# Shaping a minibinder against FliW

The target is the flagellar assembly factor FliW from Nitrospinota, or possibly a single domain of it. The site combines loops and short helices, where aromatic and aliphatic side chains lie among acidic ones.

Target sequence: MQFETVRFGLIEFDEEDVLEFPVGIYGFEREQRFVLVPFDPNIDCPLQWLQSLTTPGLAFVVTDPYAFMPDYRWSLSLEEERQVDKDGADEISVLIIVTVPDAYTDMTGNFLAPLVINPRTRLARQVVLTTVEYDTRHYLLPDEVRAGAKIAAE

Starting binder, 88 residues: SSLEEIFERLAKKNPQHTGFGKKLLKALKKGEEKVDLKKAFEILDKIEKTKDEEEFEKLKKELYEEMKKAAKNLNQEILLGIIFGFLK

Predicted structure:
Amino acid sequence: MQFETVRFGLIEFDEEDVLEFPVGIYGFEREQRFVLVPFDPNIDCPLQWLQSLTTPGLAFVVTDPYAFMPDYRWSLSLEEERQVDKDGADEISVLIIVTVPDAYTDMTGNFLAPLVINPRTRLARQVVLTTVEYDTRHYLLPDEVRAGAKIAAE
Amino acid sequence: SSLEEIFERLAKKNPQHTGFGKKLLKALKKGEEKVDLKKAFEILDKIEKTKDEEEFEKLKKELYEEMKKAAKNLNQEILLGIIFGFLK
Repeated sequence: MQFETVRFGLIEFDEEDVLEFPVGIYGFEREQRFVLVPFDPNIDCPLQWLQSLTTPGLAFVVTDPYAFMPDYRWSLSLEEERQVDKDGADEISVLIIVTVPDAYTDMTGNFLAPLVINPRTRLARQVVLTTVEYDTRHYLLPDEVRAGAKIAAE
Repeated sequence: SSLEEIFERLAKKNPQHTGFGKKLLKALKKGEEKVDLKKAFEILDKIEKTKDEEEFEKLKKELYEEMKKAAKNLNQEILLGIIFGFLK
């Protein structure tokens, strides 16, 4: 399958690579089909692009929350499990949306509202965690490596 | 020459890399003996000279793999991956 994108030009993917978001993403409820594109094909970077297969110019930066918060905790309600057609043997994947400002070292992740993906069914949704108190704009990088505003204040 | 010099030259290509904290550089310096610095500087010299995008990406990967040898844990590897992922 092929799709023309603004950022990556023509991308090729298999139907099994498509992630289905039946209710979309918050603020983007009409965006129902996505594919993951590596941030760099040759570098082991934890960031990826979640590219819309509806809107060529729309892509979200996403990452594995465990790469930045090894003790990250999340759970699904029974209704949320049903929405991704989870059975008892399924292991659900989790990603968070990353906001990358001009000073990329200040990038933040939305740990409160992860994307949950069932790899078997390719169904996904965004959930708002209710049993934990995480930030929607949590800095991913340690203070020591963040923007020159801190270094310049020395 | 040292890892400090490599980071300084990378920062000239992308000034946002100057924001890397003293702690990361100090930690990577503890693994400096694992890095073939002659090879790393030769690669960096070629990166600064090349105008070919395909050659740049190959050299970027080679430098990344060499510098990763100084990383002692997954967090340091992740930070290096982010630095090189944003390198243009």

All structures and effects on binding described here are computed by a model, not measured. Each mutant is made from the best design so far and ranked against it.

## 1. Y64N

Q: What happens when Tyr64, on the binder's helix 4, becomes asparagine?

A: The mutant ranks far worse, so tyrosine stays. Tyr64 rests against the target's Ile43, and with asparagine the binder can no longer be placed reliably. A short polar amide probably cannot cover this hydrophobic side chain as the ring does.

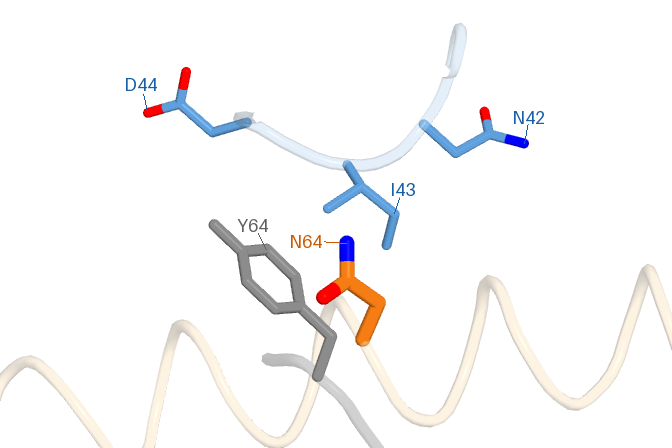
Y64N laid onto the earlier design's pose, with the old side chain in gray, the new one in orange and target residues Asn42, Ile43 and Asp44 in blue. These views use one predicted model apiece and draw its polar contacts as dashes; a bond that most other predictions lack is treated as absent in the text.

## 2. F86D

Q: How does aspartate fare in place of Phe86 on the binder's helix 5?

A: It ranks worse and is dropped. Phe86 nestles among the target's Phe39, Leu47, Val100 and Tyr104, while the mutant's pose is uncertain. The swap likely costs nonpolar packing and brings a charge to a patch that cannot compensate for its loss of water.

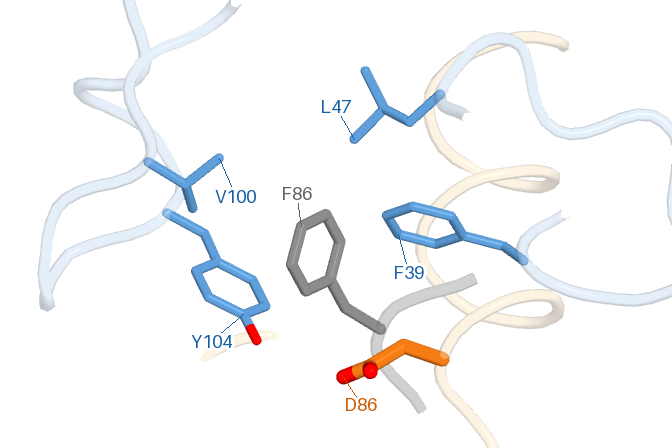
F86D with the target's Phe39, Leu47, Val100 and Tyr104.

## 3. L79D

Q: What about aspartate at the binder's Leu79, on the same helix?

A: This swap ranks far worse, and leucine is retained. Leu79 contacts the target's Val145, but no dependable complex emerges with aspartate. A carboxylate is a poor partner for valine, which plausibly explains the drop.

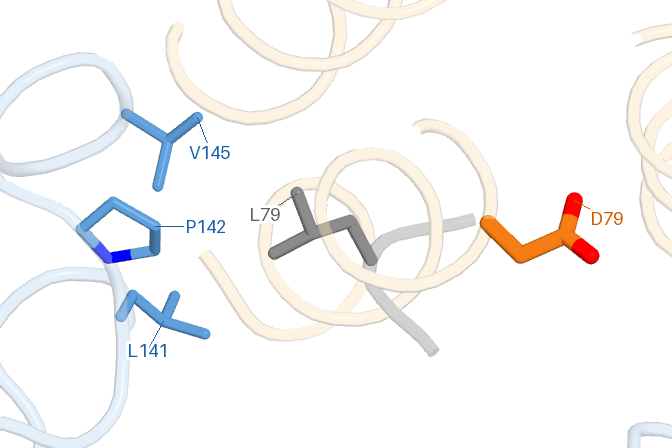
L79D laid onto the earlier design's pose, with the target's Leu141, Pro142 and Val145.

## 4. N14L

Q: What follows from replacing Asn14, in a binder loop, with leucine?

A: The design ranks worse, so Asn14 remains. The asparagine only grazes the target's Tyr104, and the mutant has no trustworthy pose, so contacts explain little. Asparagine may help shape the loop leading into the binder's helix 2.

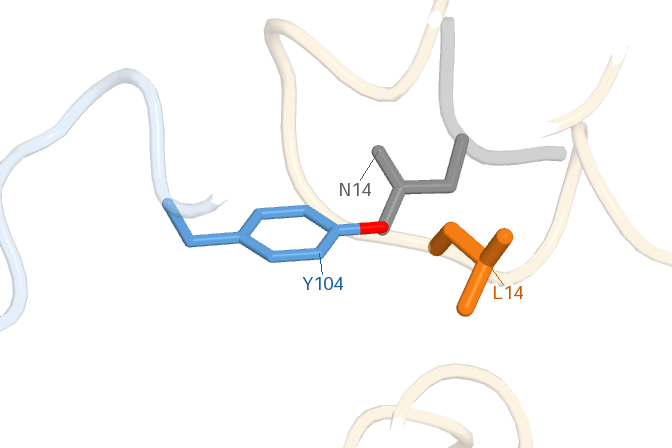
N14L beside the target's Tyr104.

## 5. G81V

Q: How does the binder respond to valine at Gly81 in helix 5?

A: It ranks far worse, and glycine stays. Gly81 lightly brushes the target's Ile43, Asp44 and Cys45, whereas the valine mutant finds no well-defined placement. The helix probably passes too close to this target loop to fit a branched side chain.

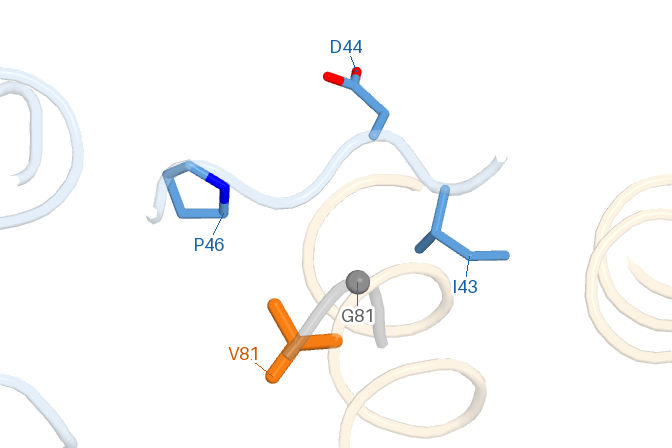
G81V laid onto the earlier design's pose, with the target's Ile43, Asp44 and Pro46.

## 6. L74K and I78N

Q: What if Leu74 becomes lysine and Ile78 becomes asparagine, both on the binder's helix 5?

A: The double mutant ranks far better and becomes the best design so far. Leu74 has no consistent partner, but Lys74 forms a salt bridge with the target's Asp44. Ile78 lies against the target's Pro46, Ala67 and Phe68, of which Asn78 keeps only Pro46. The charge pair may help, and a polar residue may suit position 78, but neither swap can be credited alone.

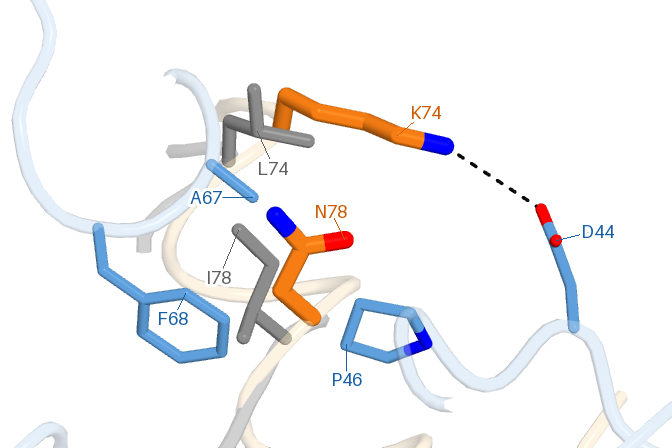
L74K and I78N with the target's Asp44, Pro46, Ala67 and Phe68.

## 7. G85A

Q: What does alanine do at Gly85 on the binder's helix 5?

A: The mutant ranks about the same and is not kept. Glycine skims the target's Phe39, Asp40 and Ile43, while alanine's methyl group settles against Phe39. The binder's Lys23 gains a backbone hydrogen bond to the target's Glu144, and contact with the target's Met107 passes from binder Ile82 to Phe86, all without a net benefit.

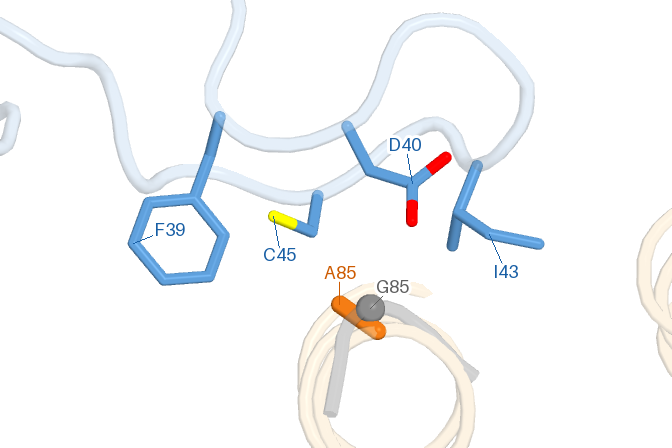
G85A with the target's Phe39, Asp40, Ile43 and Cys45.

## 8. N78W

Q: How does tryptophan compare with the binder's new Asn78?

A: Tryptophan ranks worse, so asparagine stays. The ring keeps the target's Pro46 and also reaches Ala67. Elsewhere, binder Gln16 gains a hydrogen bond to the backbone of target Asp102, and binder Lys23 meets target Val145. These added contacts do not explain the decline; perhaps the bulky ring fits awkwardly or remains partly exposed.

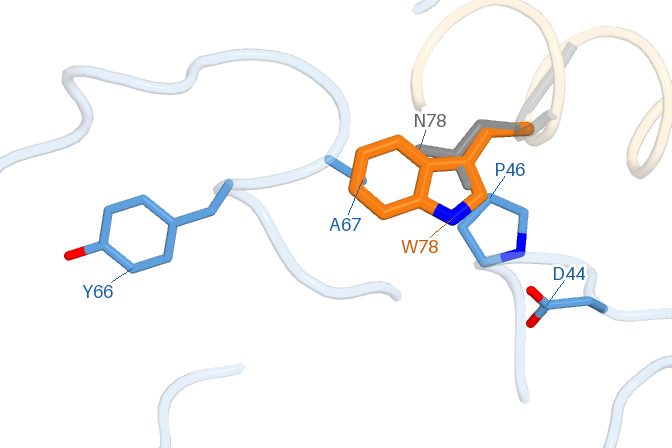
N78W with the target's Asp44, Pro46, Tyr66 and Ala67.

## 9. K23Y

Q: What comes of swapping Lys23, on the binder's helix 2, for tyrosine?

A: The result ranks better, and Tyr23 is carried forward. Lysine lies along the target's Glu144 and forms a salt bridge with it. Tyrosine gives up that charge pair but spreads over the target's Pro142, Glu144 and Val145, and this broader packing seems worth more. Meanwhile, binder Gln16 gains a hydrogen bond to the backbone of target Asp102, and binder Ile82 loses contact with target Tyr104.

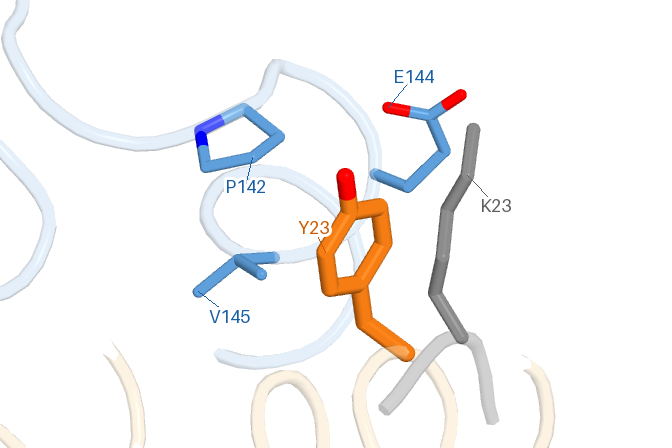
K23Y with the target's Pro142, Glu144 and Val145.

## 10. T18Q

Q: How does glutamine fare at Thr18 on the binder's helix 2?

A: It ranks about level, and threonine remains. Both side chains touch the target's Ala152, so the extra length appears to add little. A hydrogen bond from binder Tyr64 to the backbone of target Asp44 disappears without an evident penalty.

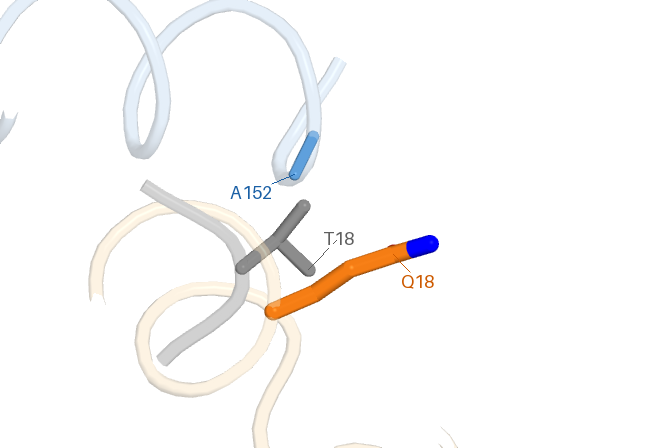
T18Q beside the target's Ala152.

## 11. I83F

Q: What is the effect of phenylalanine at Ile83 on the binder's helix 5?

A: This mutant ranks better and takes over as the best design so far. Contacts do not account for it: Ile83 hardly reaches the target's Tyr104, Phe83 has no lasting target contact, and binder Ile82 loses target Met107. The ring might improve packing within the binder itself.

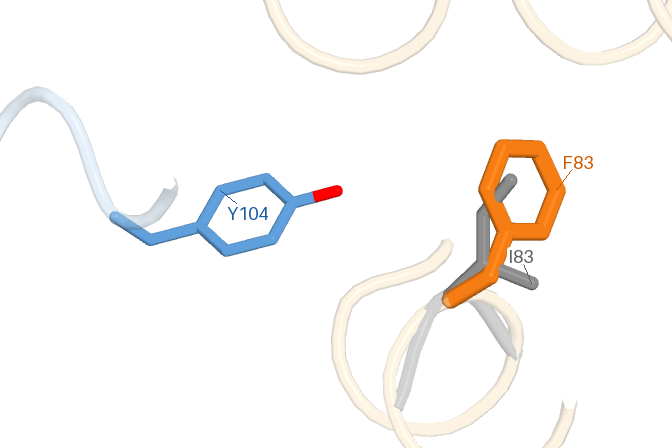
I83F with the target's Tyr104.

## 12. T18Q

Q: With Phe83 in the binder, how does glutamine at position 18 compare?

A: Again it ranks about the same and is left out. Thr18 now lacks a steady partner, while Gln18 reaches the target's Ala152. The binder's Gln16 trades its hydrogen bond to the backbone of target Asp102 for packing and hydrogen bonding with target Thr105, apparently an even exchange.

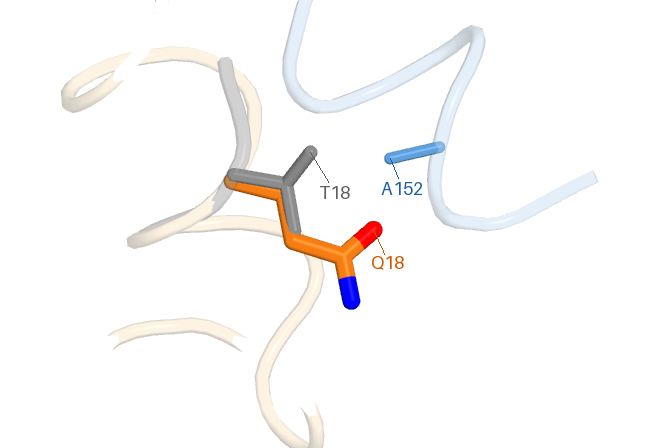
T18Q and the target's Ala152.

## 13. E57K

Q: What does reversing the charge of Glu57, on the binder's helix 4, do?

A: The ranking hardly moves, so glutamate stays. Glu57 sits near the target's Asp40, which is also negative. Lysine removes that pairing and just brushes the target's Asn42. The repulsion may be mild to begin with, perhaps because water screens it.

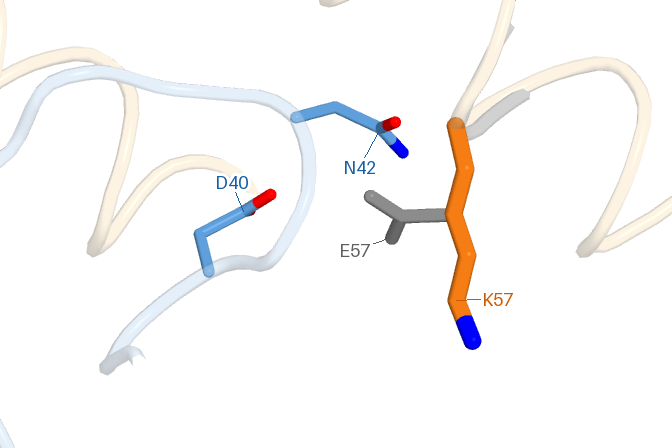
E57K with the target's Asp40 and Asn42.

## 14. G85S

Q: What happens with serine at the binder's Gly85?

A: Serine ranks better and is kept. Glycine's faint contacts with the target's Phe39, Asp40 and Ile43 give way to packing against Phe39 and Cys45. Binder Leu79 gains target Pro142, binder Lys60 loses target Ile43, and binder Glu77 no longer lies near the like charge of target Asp44. Serine may fill a small gap. Since alanine makes no difference in an earlier design, the hydroxyl or the accompanying shifts may matter.

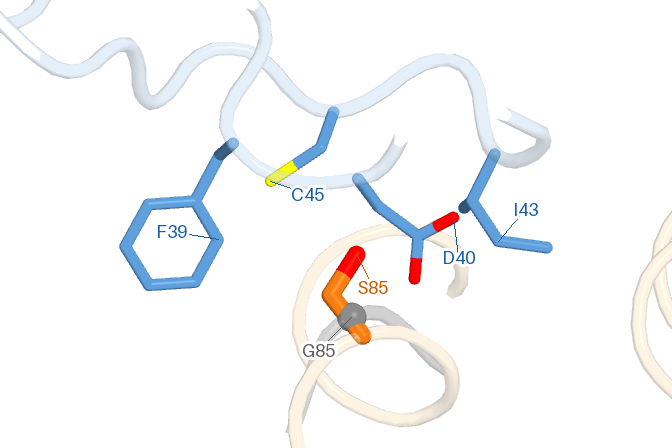
G85S with the target's Phe39, Asp40, Ile43 and Cys45.

## 15. G19V

Q: How does valine do at Gly19 on the binder's helix 2?

A: The two designs rank about equally, and glycine is retained. Valine turns glancing contacts with the target's Val145, Gly148 and Ala149 into closer packing. Binder Phe20 gains target Thr105, while binder Thr18 loses target Ala152. There seems to be room here, but little reward for filling it.

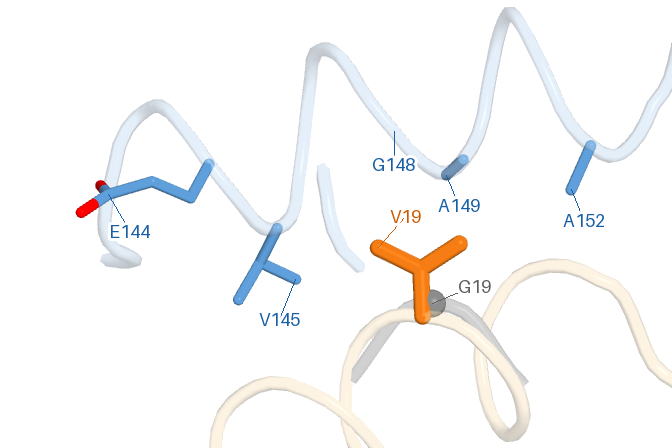
G19V with the target's Glu144, Val145, Gly148, Ala149 and Ala152.

## 16. S85K

Q: What if the binder's Ser85 becomes lysine?

A: The mutant ranks far worse, so Ser85 stays. Serine sits against the target's Phe39 and Cys45. Lysine instead contacts Phe39 and Asp40, making a hydrogen bond to the backbone of the former and a salt bridge with the latter. However, the binder's Lys60 loses its own salt bridge to Asp40. The long side chain probably crowds a tight spot and displaces an existing partner.

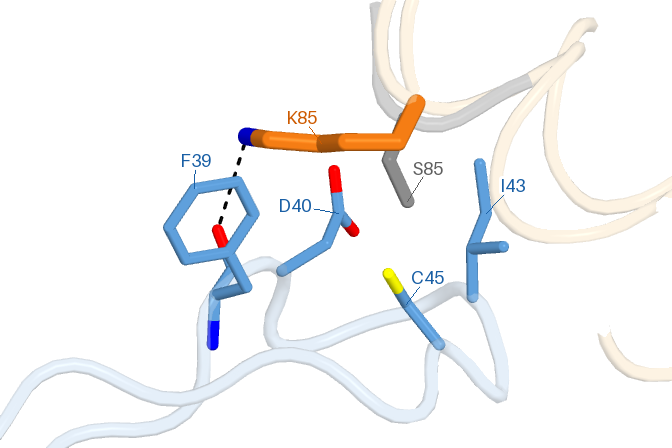
S85K with the target's Phe39, Asp40, Ile43 and Cys45.

## 17. F20Q

Q: How does glutamine compare with Phe20 on the binder's helix 2?

A: Glutamine ranks worse and is discarded. Phe20 fits against the target's Tyr104, Leu141 and Val145. Gln20 keeps Val145 and hydrogen-bonds to Tyr104, which apparently cannot replace the ring's hydrophobic packing. Binder Pro15 also loses target Ala153, and binder Leu79 loses target Pro142.

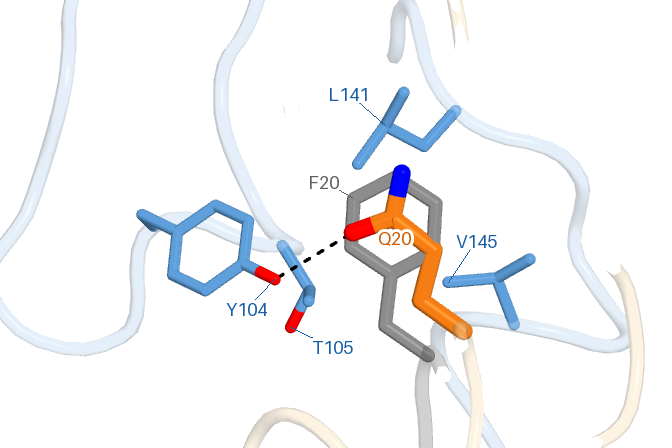
F20Q with the target's Tyr104, Thr105, Leu141 and Val145.

## 18. P15W

Q: What does tryptophan do at Pro15, where the binder's helix 2 begins?

A: The swap ranks worse, leaving proline in place. Proline meets the target's Ala152 and Ala153, whereas tryptophan covers Ala149 and Ala152, and binder Thr18 loses its contact with Ala152. Proline's compact, rigid ring may suit the start of the helix better than a large indole.

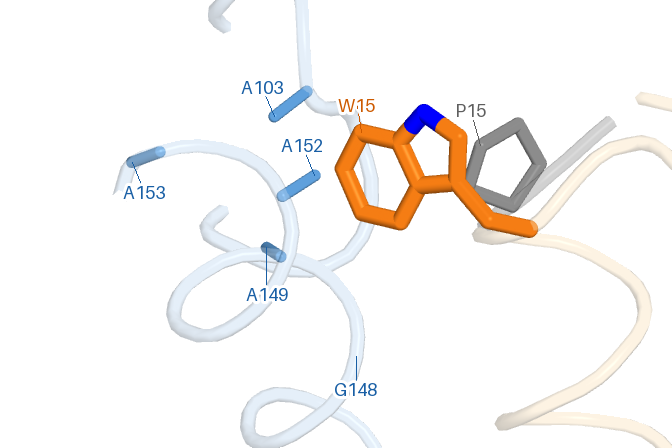
P15W with the target's Ala103, Gly148, Ala149, Ala152 and Ala153.

## The best design overall

Mutant 14, carrying K23Y, L74K, I78N, I83F and G85S, is the best design. It ranks far better than the start, and its interface is predicted with confidence.

Final sequence: SSLEEIFERLAKKNPQHTGFGKYLLKALKKGEEKVDLKKAFEILDKIEKTKDEEEFEKLKKELYEEMKKAAKNKNQENLLGIFFSFLK

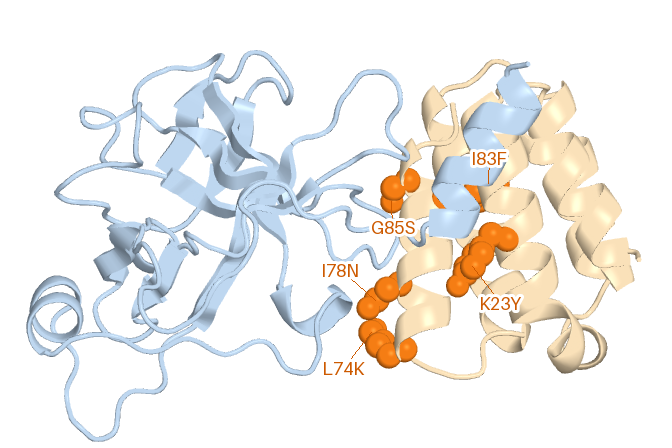
The final complex, with the target in pale blue, the binder in pale orange and the side chains that differ from the start as orange spheres.

## What FliW wants from a binder

The predictions favor hydrophobic and aromatic side chains on the target's nonpolar patches. The binder's Tyr64 covers target Ile43, and its Phe86 occupies the patch around target Phe39 and Tyr104. The binder's Phe20, Tyr23 and Leu79 cover the target's stretch from Leu141 to Val145.

Where helix 5 passes the target loop from Phe39 to Cys45, the binder does best with small residues: glycine at 81 and serine at 85. Its Lys60 and Lys74 pair with the target's Asp40 and Asp44, though Lys60 is never varied and Lys74 is tested only together with Asn78. The binder's Asn14, Pro15 and Phe83 are also favored, possibly for supporting its own shape.

The predictions disfavor trading the binder's hydrophobic anchors at 20, 64, 79 and 86 for polar or acidic residues, and placing bulky side chains at 15, 78, 81 or 85. Against this site, they reward a side chain that fits its space over one that simply touches more of the target.